Scientist: The target is putative expansin-A27 from Oryza sativa subsp. japonica: DDWIPATATFYGGNDGSGTMGGACGYGNLYDQGYGLENAALSTALFNDGAACGQCYLIVCDTDKAGRWCKPRGAVTVTATNLCPPNWALPSDGGGWCNPPRRHFDMSQPAWERIGVYRAGIVPVLYRRVRCWRRGGVRFTVGGFDHFELVLVANVAGSGSVAAVSVRGAGTGWLQMSRNWGANWQSLAGLAGQPLSFGVTTTGGQYILFQDVAPAGWKFGQTFSTSKQFDY

The starting design is a 75-residue minibinder: MKELDIKIYKRPDGKYVVEVYASFEKAKKAPKLKEFLEQLPGIGPDPDAIVVEFRNLTLEDAKKMEKLVRKIAGE

Predicted structure:
């Protein structure tokens, strides 16, 4: 188990406010069951959205930061957002998310589990870990006919999705492509048709989700399932 | 002054992108287009327009996307 060095700051308020609507597309993280333990990842970690949904165990690097670290502080966060570069600032002087830096801009509640508020920024060590999720995978079908955006959320195990296929009543199986973050796109005419999804995770597991959206579904609806990837 | 500009280009990874520029004036005139484009993250602030990308497309799907955007826009 190799720990990787990085740095961490926080954003949003002390109650987790300001962390909703992140670049991964999950929207309200409480509605998705992700809670307060989330982070915006620097470009080097975000991997153009492929990192969305992944879980990271983060500890403060006490050898480097001493009293700025909380004793035995550790937190697991979900990647939900992008921390973009700011080239107006030096990478070691405010441009903390500039490539090639590995940086976590954490929700304030998550960050305060590992560092004291006044530190502002702390060196950390991190590892990618398996995600635990309550309940089954959820699908939100957005967009409109001939351009569907399917949000795949609440993914356990690897936390992130490598491939999605969709089948409408008259379409057969169609491969989707990633739009951005956790959203997958299709240009097929799918409106109102019962929909099934095949999902492959970055951990290599596959699940067929049959008849997730019933005939007559409406854009914007979220459908919960009873199936979940292995933790 | 362009109201709607659609560009298709290929990224180094071999996938296609459709970039859509829609002026705010055009978006007011075409509310379905506005609603459609606002579901996507923008690619940068523009004082006069909504600018978005549809990424990771085959060439065939990029062409379909351009046709779809023009249809929604009333063209």
């Amino acid at each position: 188990d190799d720990w990787i060095p990085a740095t961490a700051t926080f954003y949003g308020g002390n109650d987790g406010s300001g962390t909703m609507g992140g670049a991964c597309g999950y929207g309200n993280l409480y509605d998705q069951g992700y809670g307060l333990e989330n982070a915006a990842l620097s470009t080097a970690l975000f991997n153009d959205g492929a990192a969305c949904g992944q879980c990271y165990l983060i500890v403060c690097d006490t050898d480097k930061a001493g009293r700025w670290c909380k004793p035995r502080g550790a937190v697991t966060v979900t990647a939900t957002n992008l921390c973009p570069p700011n080239w107006a600032l030096p990478s070691d002087g405010g441009g903390w998310c500039n490539p090639p830096r590995r940086h976590f801009d954490m929700s304030q509640p998550a960050w305060e589990r590992i560092g004291v508020y006044r530190a502002g920024i702390v060196p950390v060590l991190y590892r990618r870990v398996r995600c635990w999720r309550r309940g089954g995978v959820r699908f939100t079908v957005g967009g409109f006919d001939h351009f569907e955006l399917v949000l795949v959320a609440n993914v356990a195990g690897s936390g992130s999705v490598a491939a999605v296929s969709v089948r409408g009543a008259g379409t057969g199986w169609l491969q989707m492509s990633r739009n951005w973050g956790a959203n997958w796109q299709s240009l097929a005419g799918l409106a109102g048709q019962p929909l099934s999804f095949g999902v492959t995770t970055t951990g290599g597991q596959y699940i067929l989700f049959q008849d997730v959206a019933p005939a007559g579904w409406k854009f914007g609806q979220t459908f919960s399932t009873s199936k979940q990837f292995d933790y | 002054m362009k109201e709607l500009d659609i560009k298709i280009y290929k990224r180094p990874d071999g996938k296609y992108v459709v970039e859509v520029y829609a002026s705010f004036e055009k978006a007011k005139k075409a509310p379905k287009l506005k609603e459609f484009l606002e579901q996507l993250p923008g690619i940068g602030p523009d004082p006069d327009a909504i600018v978005v990308e549809f990424r990771n497309l085959t060439l065939e799907d990029a062409k379909k996307m351009e046709k779809l955007v023009r249809k929604i826009a009333g063209e």

Where do they meet?

Colleague: At a patch of target loops and strands. Binder residues F36, F54, M65, L68 and I72 together cover target F144, H146, F147 and L187, while binder P41 and R55 lie against target W180. Binder Q39, R55 and N56 supply hydrogen bonds. Residues numbered above 75 are the target's, and the rest are the binder's unless I say otherwise. All structures and binding effects here are computed and would need checking by experiment.

Scientist: With the starting design as the parent sequence, what does Q39S/F54Y/D61V/M65E do?

Colleague: Q39 hydrogen-bonds to the G143 backbone, F54 rests on F147, D61 grazes L187, and M65 contacts both F147 and L187. The result is a predicted loss, with no reliable placement of the binder. Putting a charged glutamate against hydrophobic residues may contribute.

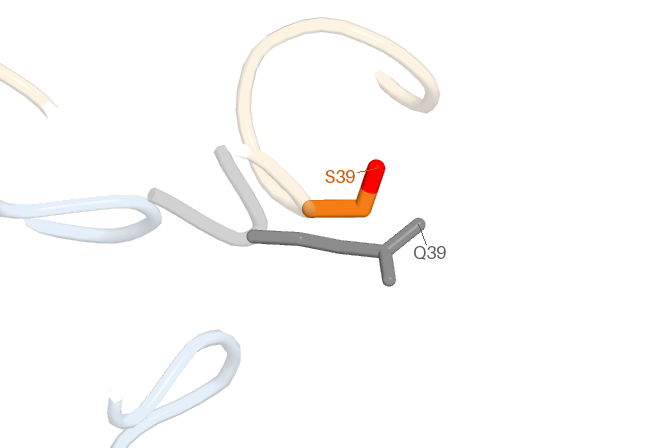
Q39S with the old binder overlaid on the new pose, the old side chain gray and the new orange; target residues, blue in close-ups, are too distant to appear. Each close-up shows one of several predicted models, with close polar atoms joined by dashes; the text follows the consensus of the predictions, so the two can differ.

Scientist: What about L40Q/D61N?

Colleague: L40, in a loop, lightly touches L149 and N179, and D61, in helix 3, brushes L187. This pair ranks lower than the parent sequence. Its pose is uncertain, so the contacts offer no explanation.

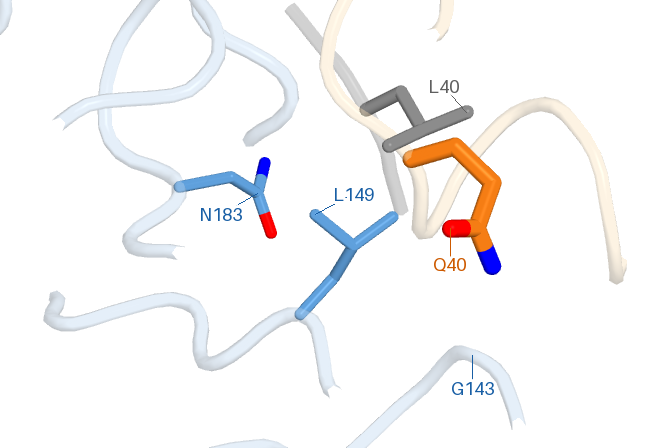
L40Q with target G143, L149 and N183, the old binder overlaid on the new pose.

Scientist: And L40Q/E53Q/D61N?

Colleague: This combines those two marginal positions with E53, a strand 3 residue without steady target contact. It is predicted to bind more weakly than the parent sequence, again without a dependable pose. Removing the charge at 53 does not rescue the pair.

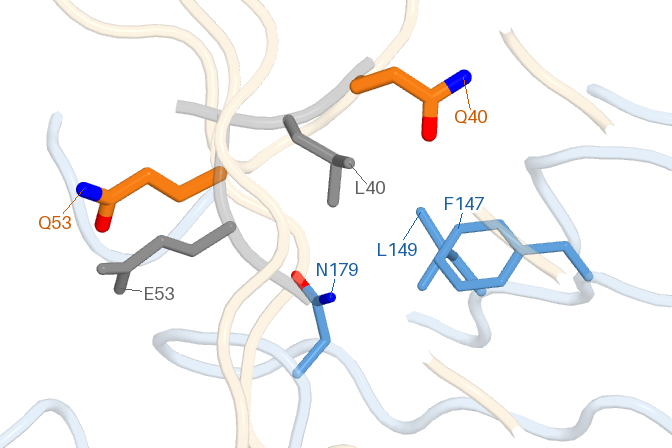
L40Q/E53Q with target F147, L149 and N179.

Scientist: How does F36M/P41Y/R55L/I72V fare?

Colleague: F36 sits against F144 and F147, and I72 against F144. P41 and R55 meet W180, and the R55 backbone hydrogen-bonds to Q185. The edits are predicted to destabilize the complex. No clear pose emerges, perhaps because both aromatic regions of the site are disturbed together.

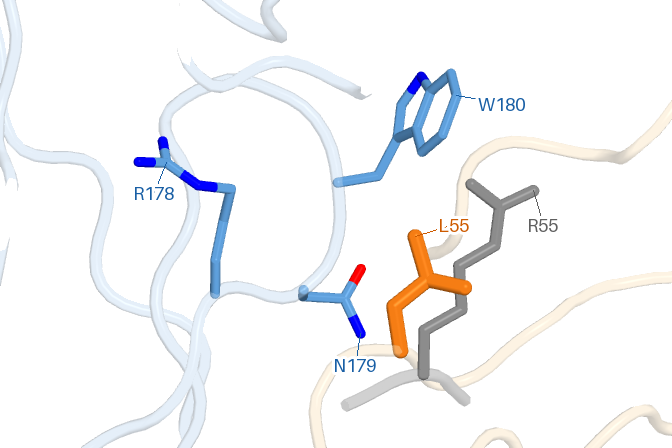
R55L with target R178, N179 and W180.

Scientist: What happens with Q39F/N56K/L57M/M65W?

Colleague: Q39 bonds to G143, while N56 bonds through its backbone to S177 and also to the backbone of R178. L57 skims Q185 and L187, and M65 covers F147 and L187. This is a predicted loss, with the binding geometry unresolved. The large rings at 39 and 65 might crowd the interface.

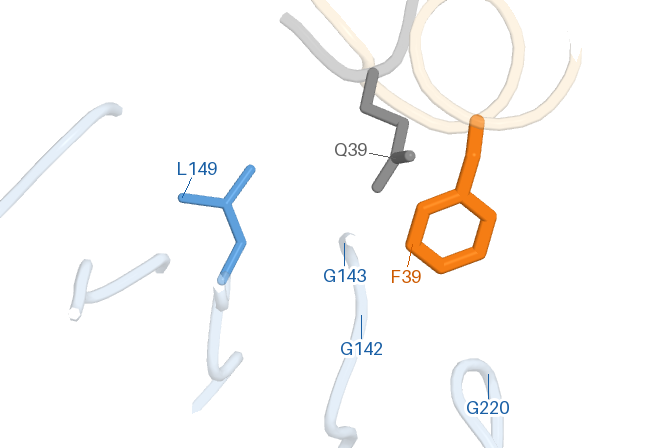
Q39F with target G142, G143, L149 and G220.

Scientist: And F36L/P41M/N56Q/L57Y?

Colleague: F36 contacts F144 and F147, P41 meets W180, N56 bonds to S177 and R178, and L57 grazes Q185 and L187. The combination is predicted to diminish binding. Its contacts are unreliable, though losing an aromatic ring while reshaping two loops could spoil the fit.

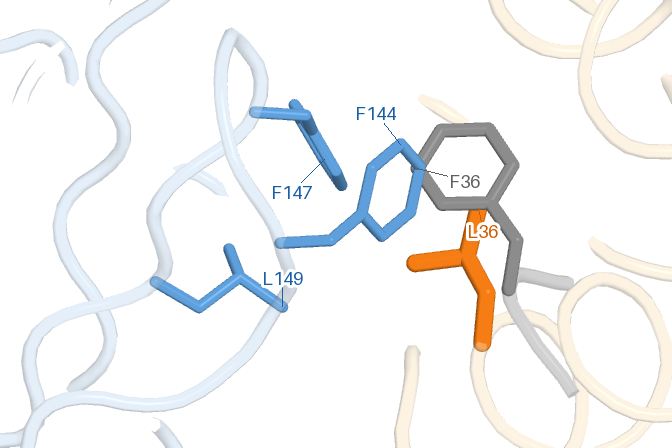
F36L with target F144, F147 and L149.

Scientist: What does F36M/L40S/K64W give?

Colleague: It replaces the ring against F144 and F147, along with two faint contacts, L40 with L149 and N179, and K64 with L187. It ranks lower and has no trustworthy pose. Flexible methionine may be a poor substitute for phenylalanine, but this trial doesn't isolate that edit.

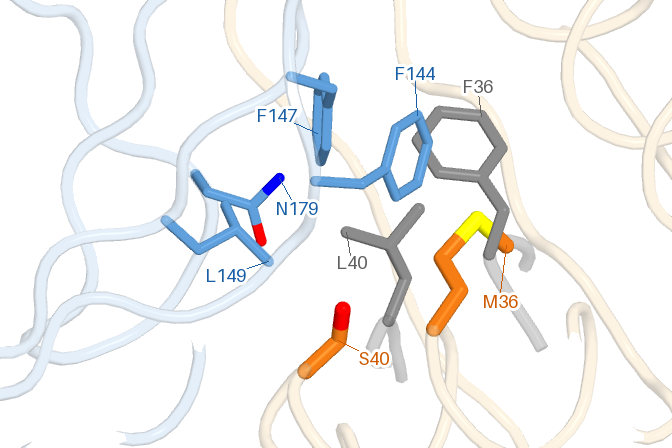
F36M/L40S with target F144, F147, L149 and N179.

Scientist: How about A30K/L40Q/D61N/M65L?

Colleague: A30, in a loop, has no steady target contact. L40 brushes L149 and N179, D61 brushes L187, and M65 lies against F147 and L187. This is a predicted gain and becomes the parent sequence.

Q40 now hydrogen-bonds to N179, N61 settles against L187, and L65 keeps both of methionine's partners. Meanwhile F144 gains contact with E35 and loses it with L68. Since L40Q/D61N alone ranks lower, A30K, M65L or both make the difference. Plausibly the less flexible leucine fits the hydrophobic patch better and helps position the two amides.

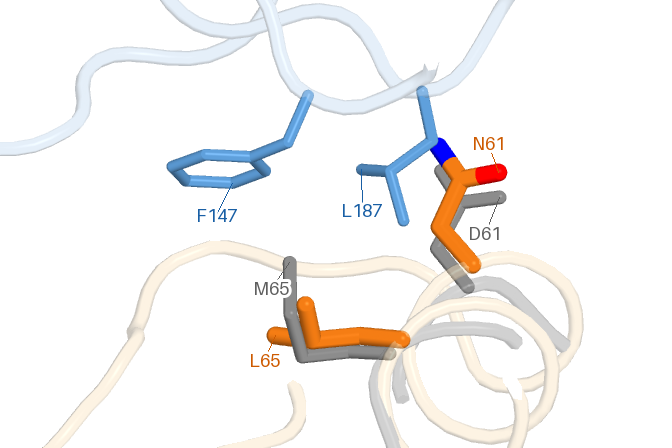
M65L/D61N with target F147 and L187.

Scientist: From that parent sequence, what does Q39L/N56D/L65V/L68Q do?

Colleague: Here Q39 rests against L149, N56 bonds to S177 and R178, L65 covers F147 and L187, and L68 touches H146. The variant is predicted to bind far more weakly and cannot be placed reliably. A shorter side chain at 65 and a polar one at 68 may erode the hydrophobic face of helix 3.

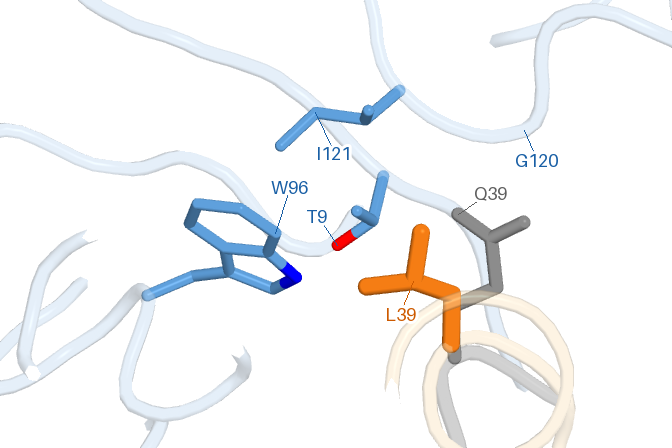
Q39L with target T9, W96, G120 and I121, the old binder overlaid on the new pose.

Scientist: And D5E/Q40P/G44L/L65A?

Colleague: D5 and G44 lack steady target contacts, Q40 bonds to N179, and L65 meets F147 and L187. The predicted loss is large, and the pose is uncertain. Proline lacks glutamine's hydrogen-bonding side chain and alanine has little of leucine's reach, so either could be responsible.

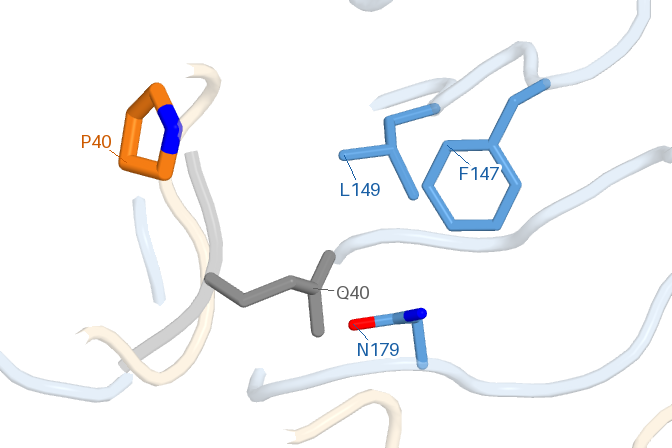
Q40P with target F147, L149 and N179.

Scientist: What comes of D46L/E53P/N61D?

Colleague: Of these, only N61 has a steady target partner, L187. The trial ranks lower. D61 still touches L187, now joined by K64, but P41 and R55 both lose their packing against W180. Proline cannot donate a backbone hydrogen bond, so it may distort strand 3 and shift nearby loops.

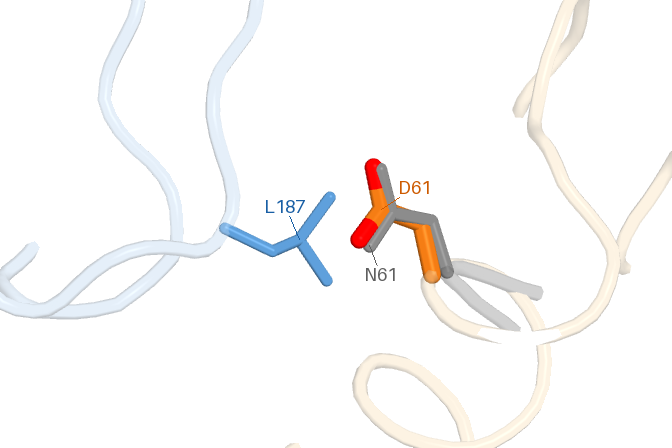
N61D with target L187.

Scientist: How does Q39M/Q40S/F54Y compare?

Colleague: Q39 touches L149, Q40 bonds to N179, and F54 lies against F147. The set is predicted to diminish binding. Yet M39 spreads across G143, F144, F147 and L149, while S40 and Y54 retain their positions' contacts. L68 also reaches F147, and binder R11 forms a salt bridge with target D48. These richer contacts don't explain the loss.

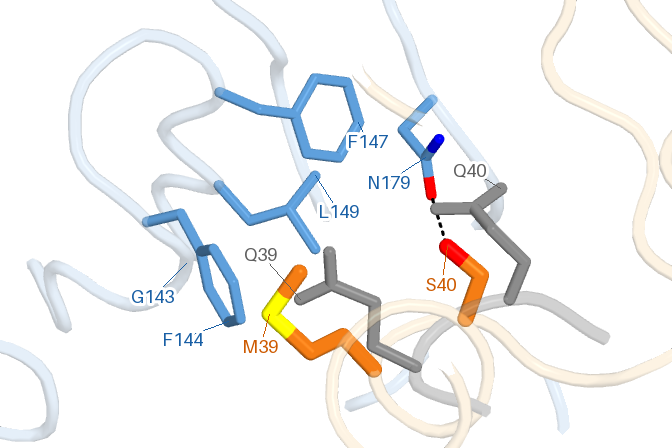
Q39M/Q40S with target G143, F144, F147, L149 and N179.

Scientist: What about K32E/I43V?

Colleague: Neither K32 in helix 2 nor I43 in a loop steadily contacts the target. The pair is predicted to stabilize the complex slightly and is carried into the parent sequence. The new residues have no steady contacts either, so any benefit from the charge reversal or smaller side chain is presumably indirect.

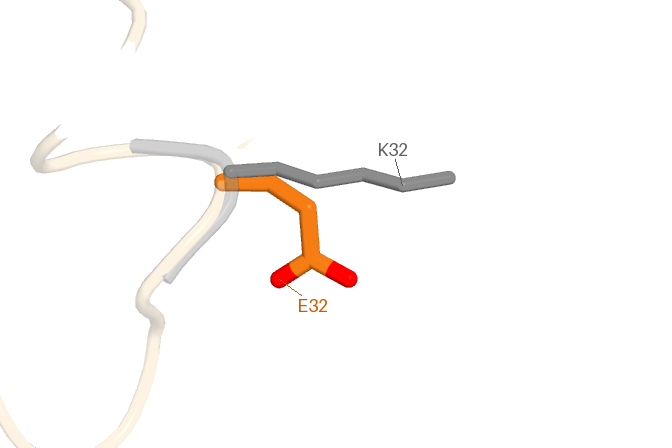
K32E, with no target residue near enough to draw.

Scientist: And A27L/D48N/E53Q?

Colleague: A27 is in helix 1, the binder's own D48 is in a loop, and E53 is in strand 3, all without lasting target contact. This variant is predicted to bind more weakly. The replacements gain no target partners, leaving the cause unclear.

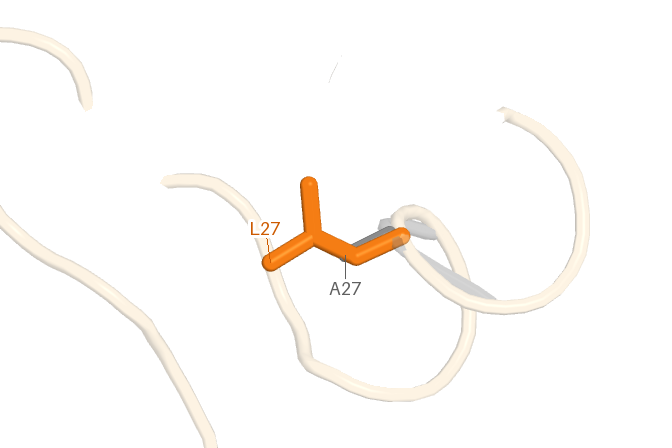
A27L, with no target residue near enough to draw.

Scientist: What does F24N/A27L/K29R do?

Colleague: All three sit in helix 1 without steady target contact. The design ranks slightly higher and becomes the parent sequence. The new side chains still don't engage the target, but Q39 regains its hydrogen bond to the G143 backbone. A small adjustment passed from helix 1 to helix 2 could account for that.

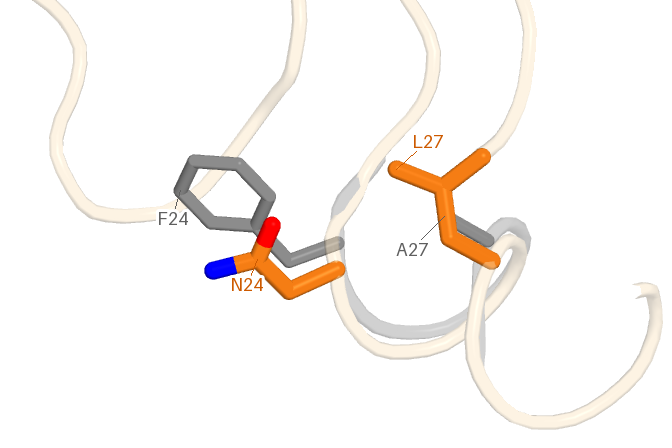
F24N/A27L, with no target residue near enough to draw.

Scientist: How about P41R/N61E/L68I?

Colleague: P41 rests on W180, N61 on L187, and L68 on H146. The edits are predicted to destabilize the complex. Each replacement keeps that partner, R41 and R55 form salt bridges with target D48, and K64 touches and hydrogen-bonds to H146. However, packing is lost between Q39 and G143 and between L65 and L187. The new polar contacts, which must compete with water, may not repay that loss.

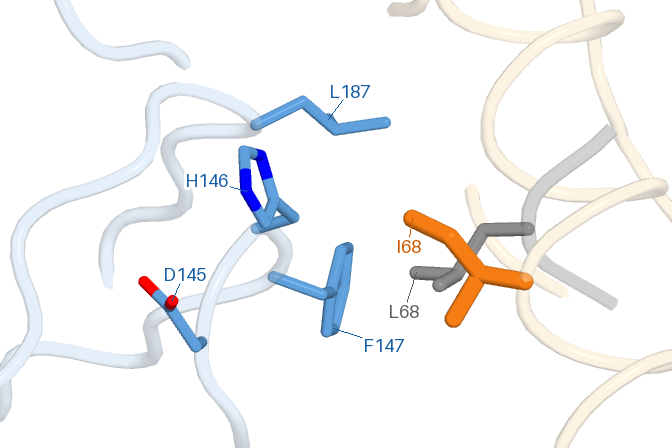
L68I with target D145, H146, F147 and L187.

Scientist: What happens with Q39H/L57A?

Colleague: Q39 bonds to the G143 backbone and nestles against G143 and L149, while L57 only skims Q185 and L187. This pair ranks far lower, with no dependable pose. Histidine may not reproduce glutamine's geometry, or L57 may support the loop carrying R55 and N56.

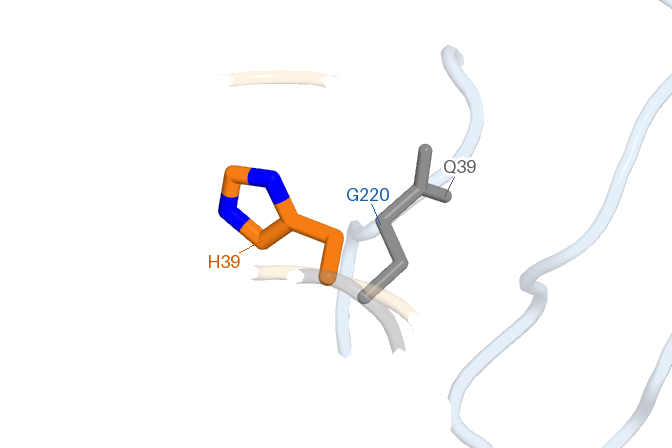
Q39H with target G220, the old binder overlaid on the new pose.

Scientist: And F54L/L65F?

Colleague: Both residues contact F147, and L65 also meets L187. The swap brings a large predicted loss and leaves the pose unresolved. Because the overall composition is unchanged, it suggests that side-chain shape at these positions matters beyond hydrophobicity alone.

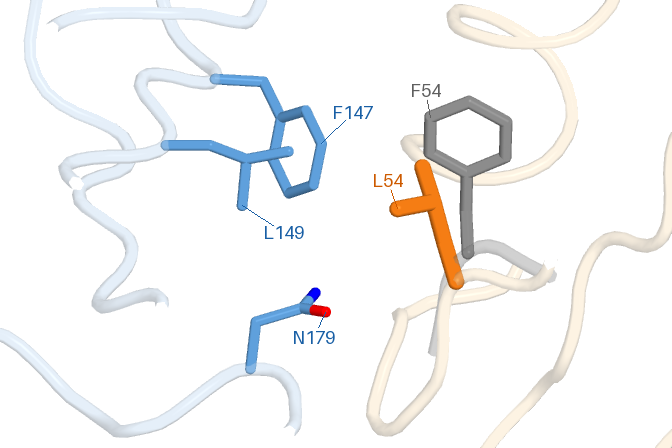
F54L with target F147, L149 and N179, the old binder overlaid on the new pose.

Scientist: Which design ranks highest overall?

Colleague: The one carrying F24N/A27L/K29R/A30K/K32E/L40Q/I43V/D61N/M65L. It is predicted to bind far more tightly than the start, with moderate confidence in the modelled interface. Its sequence is: MKELDIKIYKRPDGKYVVEVYASNEKLKRKPELKEFLEQQPGVGPDPDAIVVEFRNLTLENAKKLEKLVRKIAGE

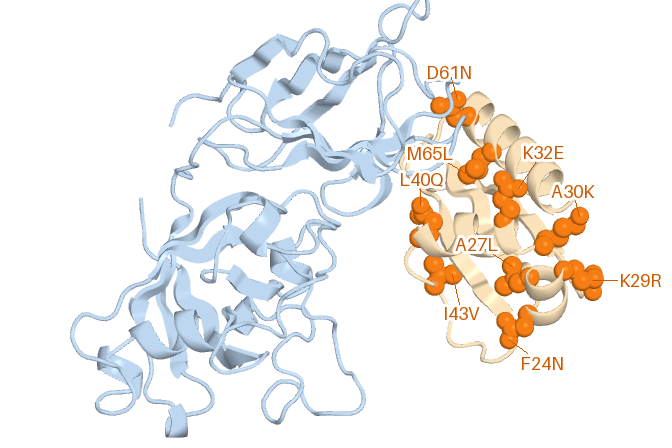
The whole final complex, with the target pale blue, the binder pale orange, and side chains that differ from the start as orange spheres.

Scientist: So what does this target want from a binder?

Colleague: The predictions favor a closely fitted hydrophobic face: phenylalanine at 36 against F144 and F147, phenylalanine at 54 against F147, leucine at 65 against F147 and L187, and leucine at 68 beside H146. P41 and R55 cover W180. Around that face they favor neutral amides, with Q39 bonding to G143, Q40 to N179, and N56 to S177 and R178, while N61 rests on L187. The R55 backbone also bonds to Q185, so that loop's shape probably matters.

They disfavor combinations that make position 65 smaller, aromatic or charged, replace F36 or Q39, put proline at 40 or 53, or trade packing for salt bridges. Every trial changes several residues, so these are preferences in context: Q40 and N61 appear in a higher-ranking design only when K30 and L65 accompany them.